# Shaping a nanobody against a Conchiformibius HAD family hydrolase

The target is a HAD family hydrolase from Conchiformibius: MIIFLDFDGVLHPNLALRQGSRLWQQLPVFTTFLSQKEWADCAVVVSSSWRIGRDLAQLQTVFPPDLRPRIIGTTPILHTHNRTRGSRQREIECWLRDFAYPADAWLALDDTAWYFDEHCPHLFLCNGQTGLIHADLPRLHAQLHTLSAKPLP

The starting nanobody, numbered sequentially rather than by an antibody scheme: QVQLQESGGGLVQAGGSLKLSCTASGLISSIGSMGWFRQIARKKREFVASILTSSGSTNYLDSVKGRFIISRDDAKNTLYLQMNSLKPEDTAVYYCAATEYGVPLRSEKFYSYWGQGTQVTVSS

Backbone model:
């Protein structure tokens, strides 16, 4: 299972980005989830705009040292100037093809539905005003189980 | 920074067994996962098996599942592949590989460190 991870509106509320002083406040929610034995085999690929102008080692420093080996890459940058419906999903799909991963064995954590196809079954839509919260985790677990247990056509 | 050395290849009859070994040296504390790949002549390398150094979680190519067993001796920094019920189609050069990533990875593109390969030939 590959988790494609946005930062803004997921690991912190969108307002935290504007203020600069409350970045990563929701990171512990994500790292608590990622540290569970059930999800120990999940890899993380960064899909955030934070990947623009940063290498993987720089992005890994956001995470606790024990989790950095699970942050394995970034999606390609295909849409720097034009935002279109599904544009981030296209970047994710390109990554899956480039690394020969199944097209159906992934989940995206993101706060922006516009960047994905309408009703995308792989999108876990976070509330960008809060980021990822503990109350989201039961629904996240349920969606991951659905995606892991059943091959999609 | 990491050196890998395979051994244990050879010729065996169909239905037989072999055990491959791979000893790791150098900056081994950086290894998050190890695996075996194989290359059948004129084909791309294919994933065979992997093991996480932290949890010991294993992953297998479907065609070898139940016949091959990957294991690791942490004290010796040695990776093993026990190959049972060998078939002629298992004939290949087998490579030990390592990555700093701590998750199961099937793409050879994630593995930075490779052994020289050891030939396994299964006669009918």
């Amino acid at each position: 299972m590959i988790i494609f991870l946005d930062f803004d509106g997921v690991l912190h509320p969108n307002l935290a980005l504007r203020q600069g002083s409350r970045l990563w406040q929701q990171l512990p929610v994500f790292t608590t989830f990622l540290s569970q034995k059930e999800w120990a085999d999940c890899a993380v690929v960064v899909s955030s705009s934070w990947r623009i102008g940063r290498d993987l080692a720089q992005l890994q420093t956001v995470f606790p040292p024990d989790l950095r080996p699970r942050i394995i890459g970034t999606t390609p940058i295909l849409h720097t100037h034009n935002r279109t419906r599904g544009s981030r999903q296209r970047e994710i799909e390109c990554w899956l093809r480039d690394f020969a991963y199944p097209a159906d064995a992934w989940l995206a954590l993101d706060d922006t539905a516009w960047y994905f196809d309408e009703h995308c079954p792989h999108l876990f839509l976070c509330n960008g005003q809060t980021g990822l919260i503990h109350a989201d985790l039961p629904r996240l677990h349920a969606q991951l189980h659905t995606l892991s247990a059943k091959p999609l056509p | 920074q990491v050196q890998l050395q395979e051994s244990g290849g050879g010729l065996v009859q169909a239905g037989g067994s072999l055990k491959l070994s791979c000893t790791a040296s150098g900056l081994i504390s950086s290894i998050g996962s190890m695996g075996w790949f194989r290359q059948i002549a004129r084909k791309k390398r294919e994933f065979v098996a992997s093991i996480l150094t932290s949890s010991g979680s294993t992953n297998y190519l479907d065609s070898v599942k139940g016949r091959f067993i990957i294991s690791r001796d942490d004290a010796k920094n040695t990776l093993y592949l026990q190959m049972n019920s060998l078939k002629p189609e298992d004939t290949a050069v087998y490579y030990c590989a390592a990555t700093e990533y701590g998750v199961p990875l099937r793409s050879e593109k994630f593995y930075s460190y490779w052994g020289q390969g050891t030939q396994v030939t299964v006669s009918s």

Every structure and binding effect described here is a computed prediction, and none has been measured.

## CDR3 positions 100 and 101

Trial 1. In the binder's CDR3, Y101 rests against target L56 and I72. What happens with Y101->E?

Result: Predicted binding is far weaker, and the starting design remains the current lead. No reliable bound arrangement emerges. The likely reason is that glutamate removes an aromatic ring and brings a charge to two hydrophobic side chains that cannot compensate for burying it.

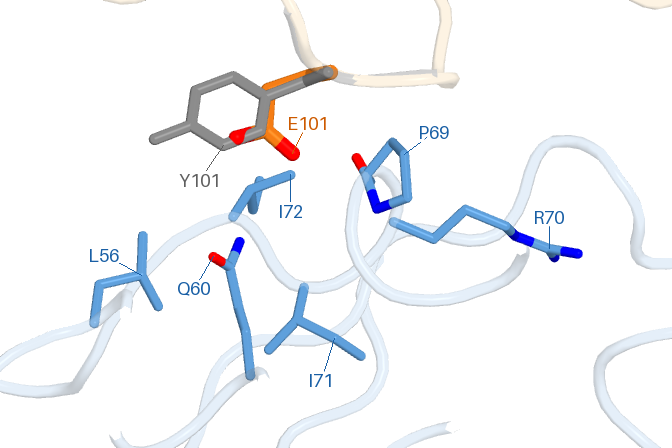
Y101->E overlaid on the earlier pose near target L56 and I72, with the old side chain gray, the new one orange and target residues blue. Only one of the repeated predictions is pictured each time, with dashes for its possible hydrogen bonds; some don't hold up in repeat predictions, and the text doesn't count them.

Trial 2. How does Y101->F fare at the same contact with target L56 and I72?

Result: Predicted binding is stronger, and this variant becomes the current lead. Phenylalanine keeps both contacts. Since only the hydroxyl is gone, this patch seems to prefer a wholly nonpolar ring.

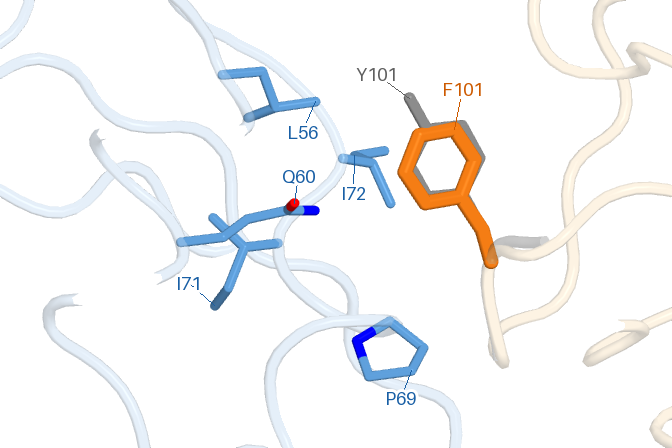
Y101->F beside target L56, I71 and I72.

Trial 3. Next door, binder E100 only grazes target P69. What does E100->Q do?

Result: The substitution is expected to help, and it joins F101 in the current lead. Q100 lightly brushes target Q60 and P69, while S57 in the binder's CDR2 loses its hydrogen bond to target D41. Removing a negative charge may matter, but the contacts do not explain the gain.

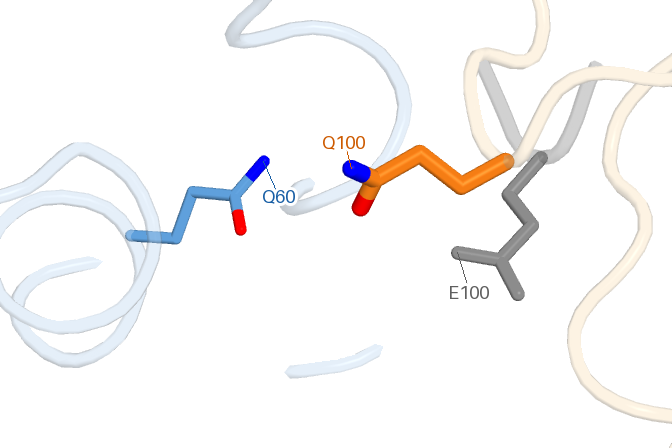
E100->Q near target Q60.

## CDR3 contacts with target D98, F99 and D41

Trial 4. Binder K109 hydrogen-bonds to the backbone of target D98 and lies against F99. What follows from K109->R, which keeps the positive charge?

Result: Predicted binding is reduced, so the current lead keeps lysine. Arginine makes the same contacts, leaving no evident cause for the difference.

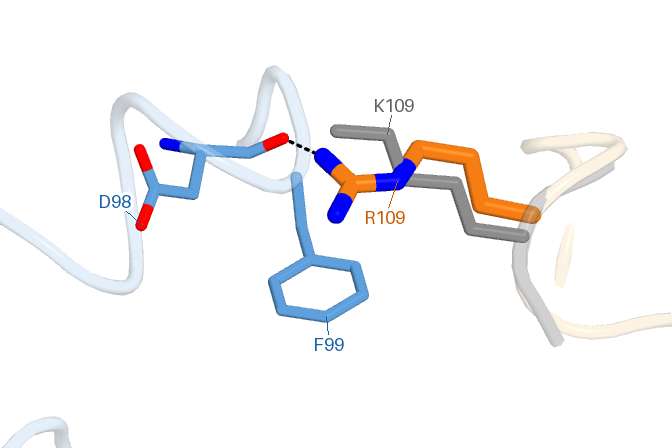
K109->R beside target D98 and F99.

Trial 5. Binder P104 sits against target D41. What is the effect of P104->E?

Result: It is expected to hurt and is not kept. Glutamate finds no lasting contact with the target. Losing proline's fit and its restraint on the backbone is a plausible cause, and repulsion from target D41 could add to it.

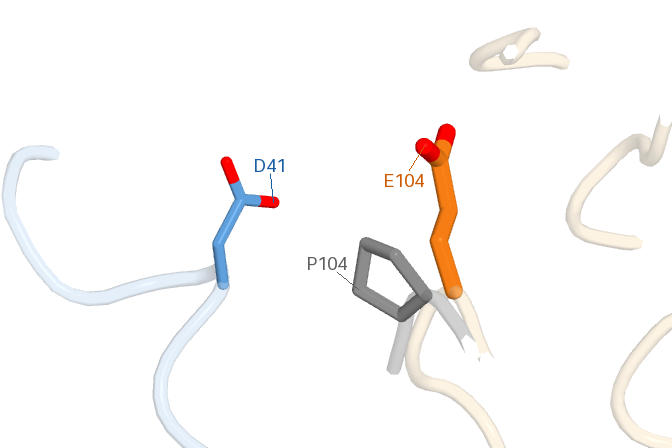
P104->E near target D41.

Trial 6. What if that proline beside target D41 gives way to a nonpolar side chain, with P104->L?

Result: Predicted binding is again weaker, and proline stays. Leucine loses the D41 contact and only skims the target's own Y101. With both a charged and a nonpolar replacement falling short, proline's compact, rigid ring is probably what counts.

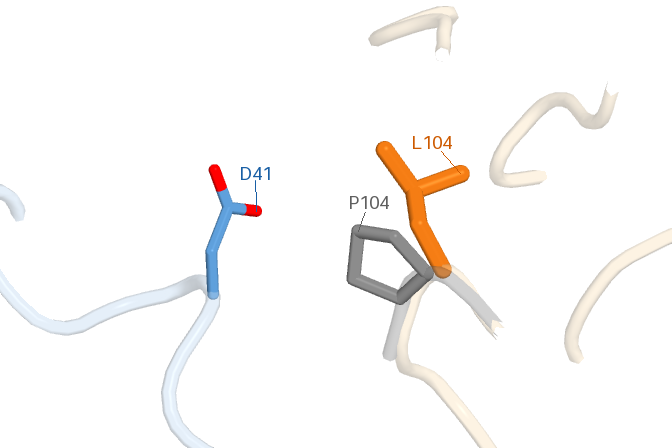
P104->L near target D41.

Trial 7. In the current lead, F101 touches target L56, I71 and I72, and V103 touches target A43 and R70. Binder P104 meets target D41, and binder S107 grazes target F99. What comes of combining F101->I, V103->I, P104->K and S107->K?

Result: The set is expected to reduce affinity sharply and is dropped. The binder has no dependable placement on the target. Losing both the aromatic ring and the proline may be responsible, but the four effects cannot be separated.

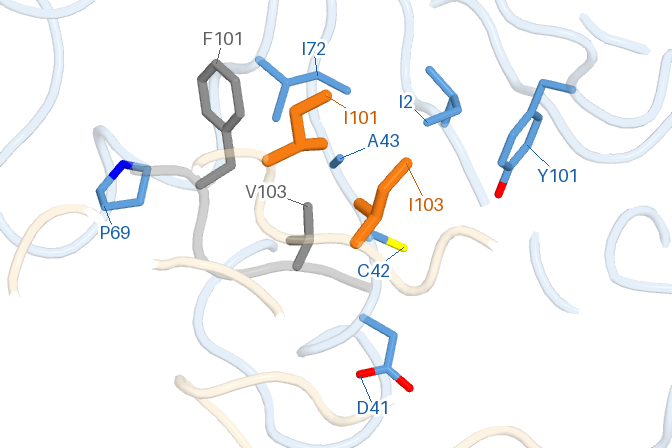
V103->I and F101->I among target D41, A43, P69 and I72.

## CDR1 and CDR3 around target P69, A43 and F99

Trial 8. G32 and S33 in the binder's CDR1 make no consistent target contact. In CDR3, S107 grazes target F99, while K109 engages target F99 and the D98 backbone. How do G32->Y, S33->G, S107->N and K109->R fare together?

Result: Predicted binding is improved, and all four enter the current lead. Y32 now lies against target P69, and N107 both rests on target F99 and hydrogen-bonds to its backbone. G33 stays out of steady contact, R109 repeats lysine's interactions, and binder F110 loses its contact with target Y101.

Tyrosine and asparagine plausibly span gaps that glycine and serine leave open, though no single substitution can take the credit. K109->R is unfavorable alone in trial 4, so it may simply be carried along here.

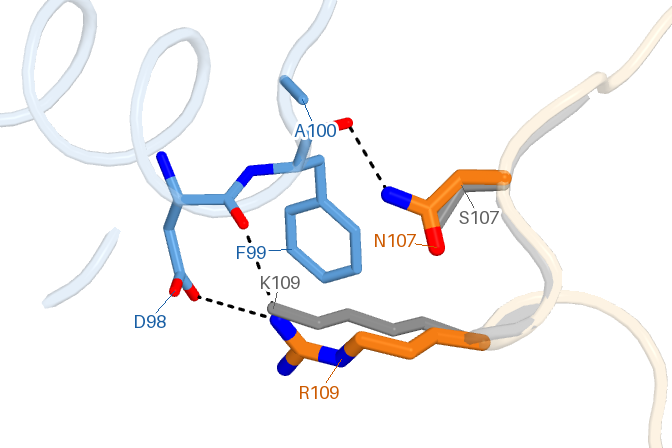
K109->R and S107->N beside target D98, F99 and A100.

Trial 9. Binder Y32 now meets target P69, F101 covers the target's L56 patch, P104 touches target D41, and N107 bonds to target F99. What happens with Y32->M, F101->W, P104->Y and N107->E?

Result: Predicted binding is much weaker, and the current lead stands. The complex cannot be modelled with confidence. Larger rings at 101 and 104 may crowd the interface, but four contacting residues change at once, so the cause is uncertain.

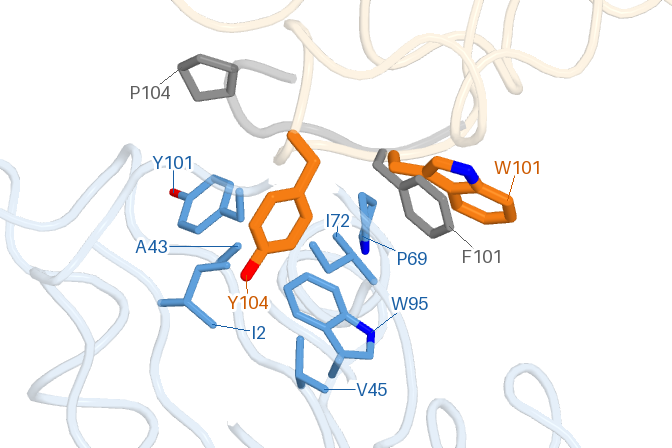
F101->W and P104->Y overlaid on the earlier pose near target A43, P69, I72 and W95.

Trial 10. Binder V103 nestles among target D41, A43 and R70. What does one extra carbon do in V103->I?

Result: It is expected to reduce affinity, so valine stays. Isoleucine keeps target D41 and A43 but trades R70 for I72, and binder N107 no longer lies snugly against target F99. This suggests a tight site where added bulk shifts other parts of the loop.

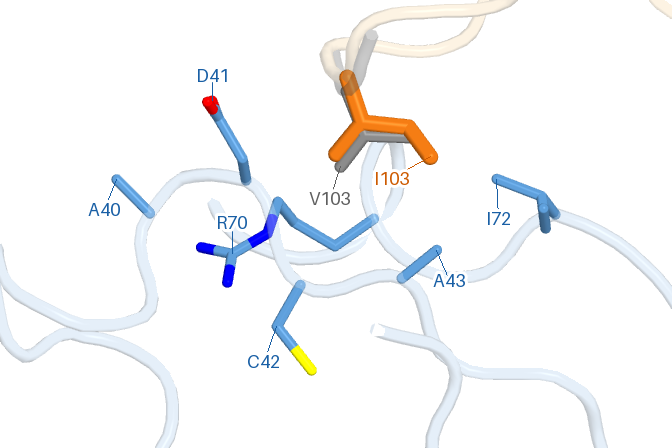
V103->I among target D41, A43, R70 and I72.

Trial 11. Back in CDR1, binder Y32 leans on target P69. How does Y32->I compare?

Result: Predicted binding is greatly reduced, and tyrosine is retained. Isoleucine makes no stable target contact. Aromatic rings often stack well on proline, and a shorter, branched side chain probably lacks the reach and flat face to do the same job.

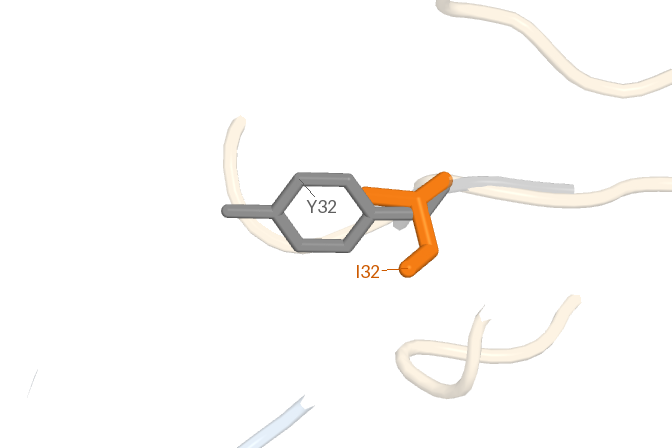
Y32->I with the old binder overlaid on the new pose, where no target residue is close enough to be drawn.

Trial 12. Binder G102 shares a backbone-to-backbone hydrogen bond with target P69. What happens when G102->S adds a side chain?

Result: Predicted binding is essentially unchanged, and the current lead keeps glycine. Serine preserves the bond and also presses against P69, while binder F110 regains contact with target Y101. There appears to be room for a small side chain, but added contacts need not bring a net gain.

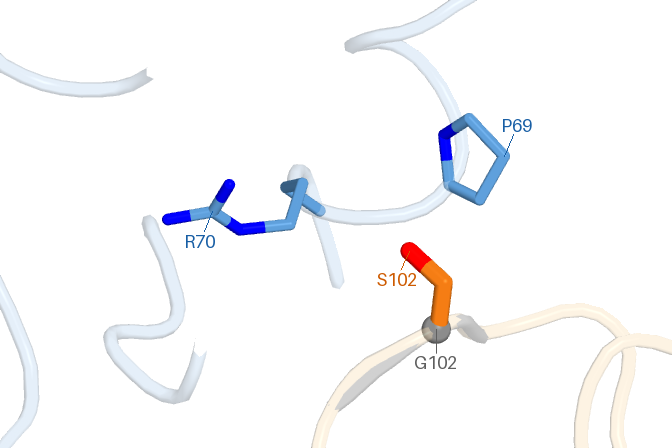
G102->S beside target P69 and R70.

## CDR2 and the surrounding loop contacts

Trial 13. L52 in the binder's CDR2 just brushes target D41. Binder Y32 and G102 engage target P69, and binder R109 engages target D98 and F99. What is the combined effect of Y32->T, L52->A, G102->K and R109->S?

Result: These substitutions are expected to hurt badly, and none is kept. No credible docking is found. Losing the ring at 32 fits trial 11, although a long lysine at 102 or the shortened side chains at 52 and 109 could also contribute.

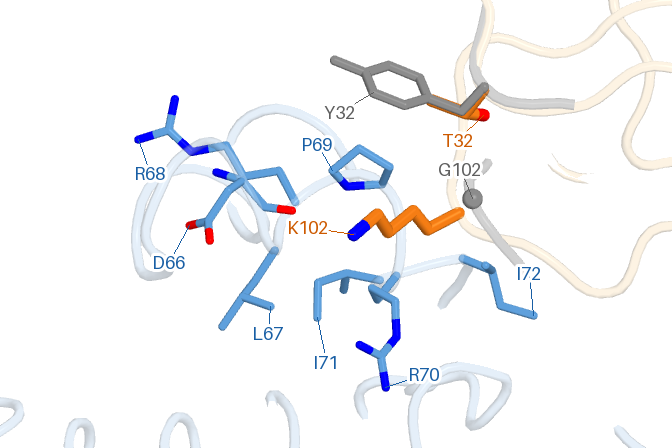
G102->K and Y32->T overlaid on the earlier pose along target residues D66 to I72.

Trial 14. Binder N107 sits against target F99 and hydrogen-bonds to its backbone. What does N107->F do there?

Result: Predicted binding is far weaker, so asparagine remains. The variant has no trustworthy bound pose. Phenylalanine's side chain cannot make that hydrogen bond, but earlier designs dock with serine and no such bond, so the ring's bulk is probably part of the problem.

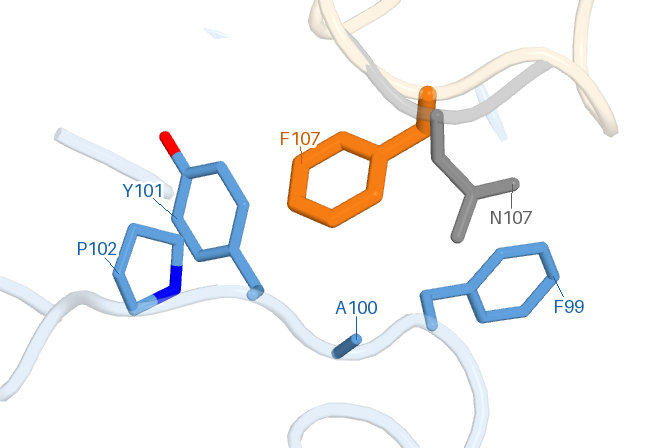
N107->F overlaid on the earlier pose near target F99, A100, Y101 and P102.

Trial 15. Binder L52 and S57 both skim target D41, while binder Y32 meets target P69 and binder F101 covers target L56, I71 and I72. How does the design respond to Y32->T, L52->N, S57->R and F101->Q?

Result: Predicted binding is sharply reduced, leaving the current lead in place. The binder's position is too uncertain to assign contacts. Exchanging two aromatic rings for polar side chains is a likely cause, in line with trials 1 and 11, and the CDR2 substitutions cannot be judged separately.

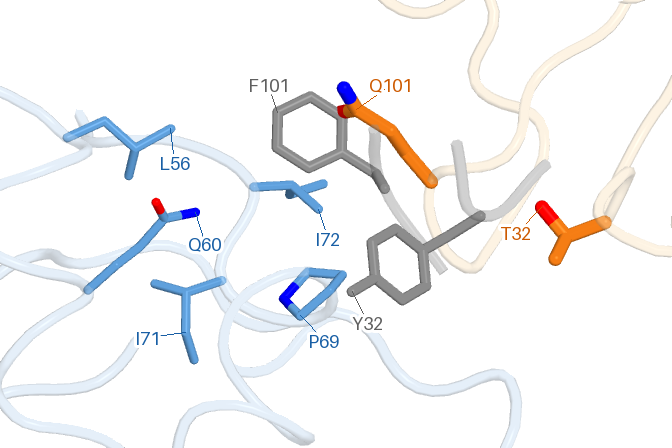
F101->Q and Y32->T near target L56, P69, I71 and I72.

Trial 16. L105 in the binder's CDR3 makes only glancing contact with target I72. What follows from L105->F?

Result: It is expected to reduce affinity greatly, and leucine stays. The ring settles against target A43 and I72, but binder N107 loses its close fit against target F99. As in trial 10, extra bulk near A43 and I72 may unseat another part of CDR3.

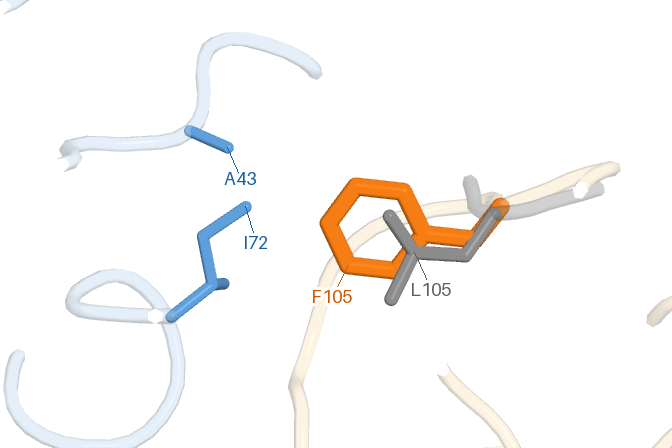
L105->F beside target A43 and I72.

## The whole interface

The best design is the one from trial 8, carrying G32->Y, S33->G, E100->Q, Y101->F, S107->N and K109->R. Its predicted binding is far stronger than that of the starting nanobody, and its interface is modelled with confidence.

Final sequence: QVQLQESGGGLVQAGGSLKLSCTASGLISSIYGMGWFRQIARKKREFVASILTSSGSTNYLDSVKGRFIISRDDAKNTLYLQMNSLKPEDTAVYYCAATQFGVPLRNERFYSYWGQGTQVTVSS

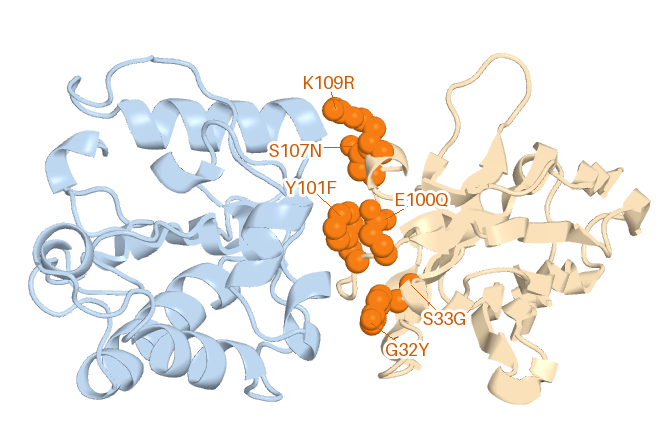
The final complex, with the target pale blue, the binder pale orange and side chains that differ from the start shown as orange spheres.

So what does this target want from a binder? The predictions favor an interface carried by CDR3. Phenylalanine at 101 covers target L56, I71 and I72, valine at 103 fits among target D41, A43 and R70, and proline at 104 rests on target D41. Glycine or serine at 102 allows the backbone bond to target P69, and neutral glutamine is preferred to glutamate at 100.

On either side of this core, the predictions favor tyrosine at CDR1 position 32 against target P69 and a small polar asparagine at 107 bonded to the backbone of target F99. Lysine or arginine at 109 reaches target D98 and F99, with lysine ahead in the only direct comparison. Binder F110 lies against target I72, W95 and F99, though no trial tests an alternative.

The changes to avoid, by these predictions, are a negative charge at 101, loss of the ring at 32 or the proline at 104, and larger hydrophobic side chains at 103, 105 or 107.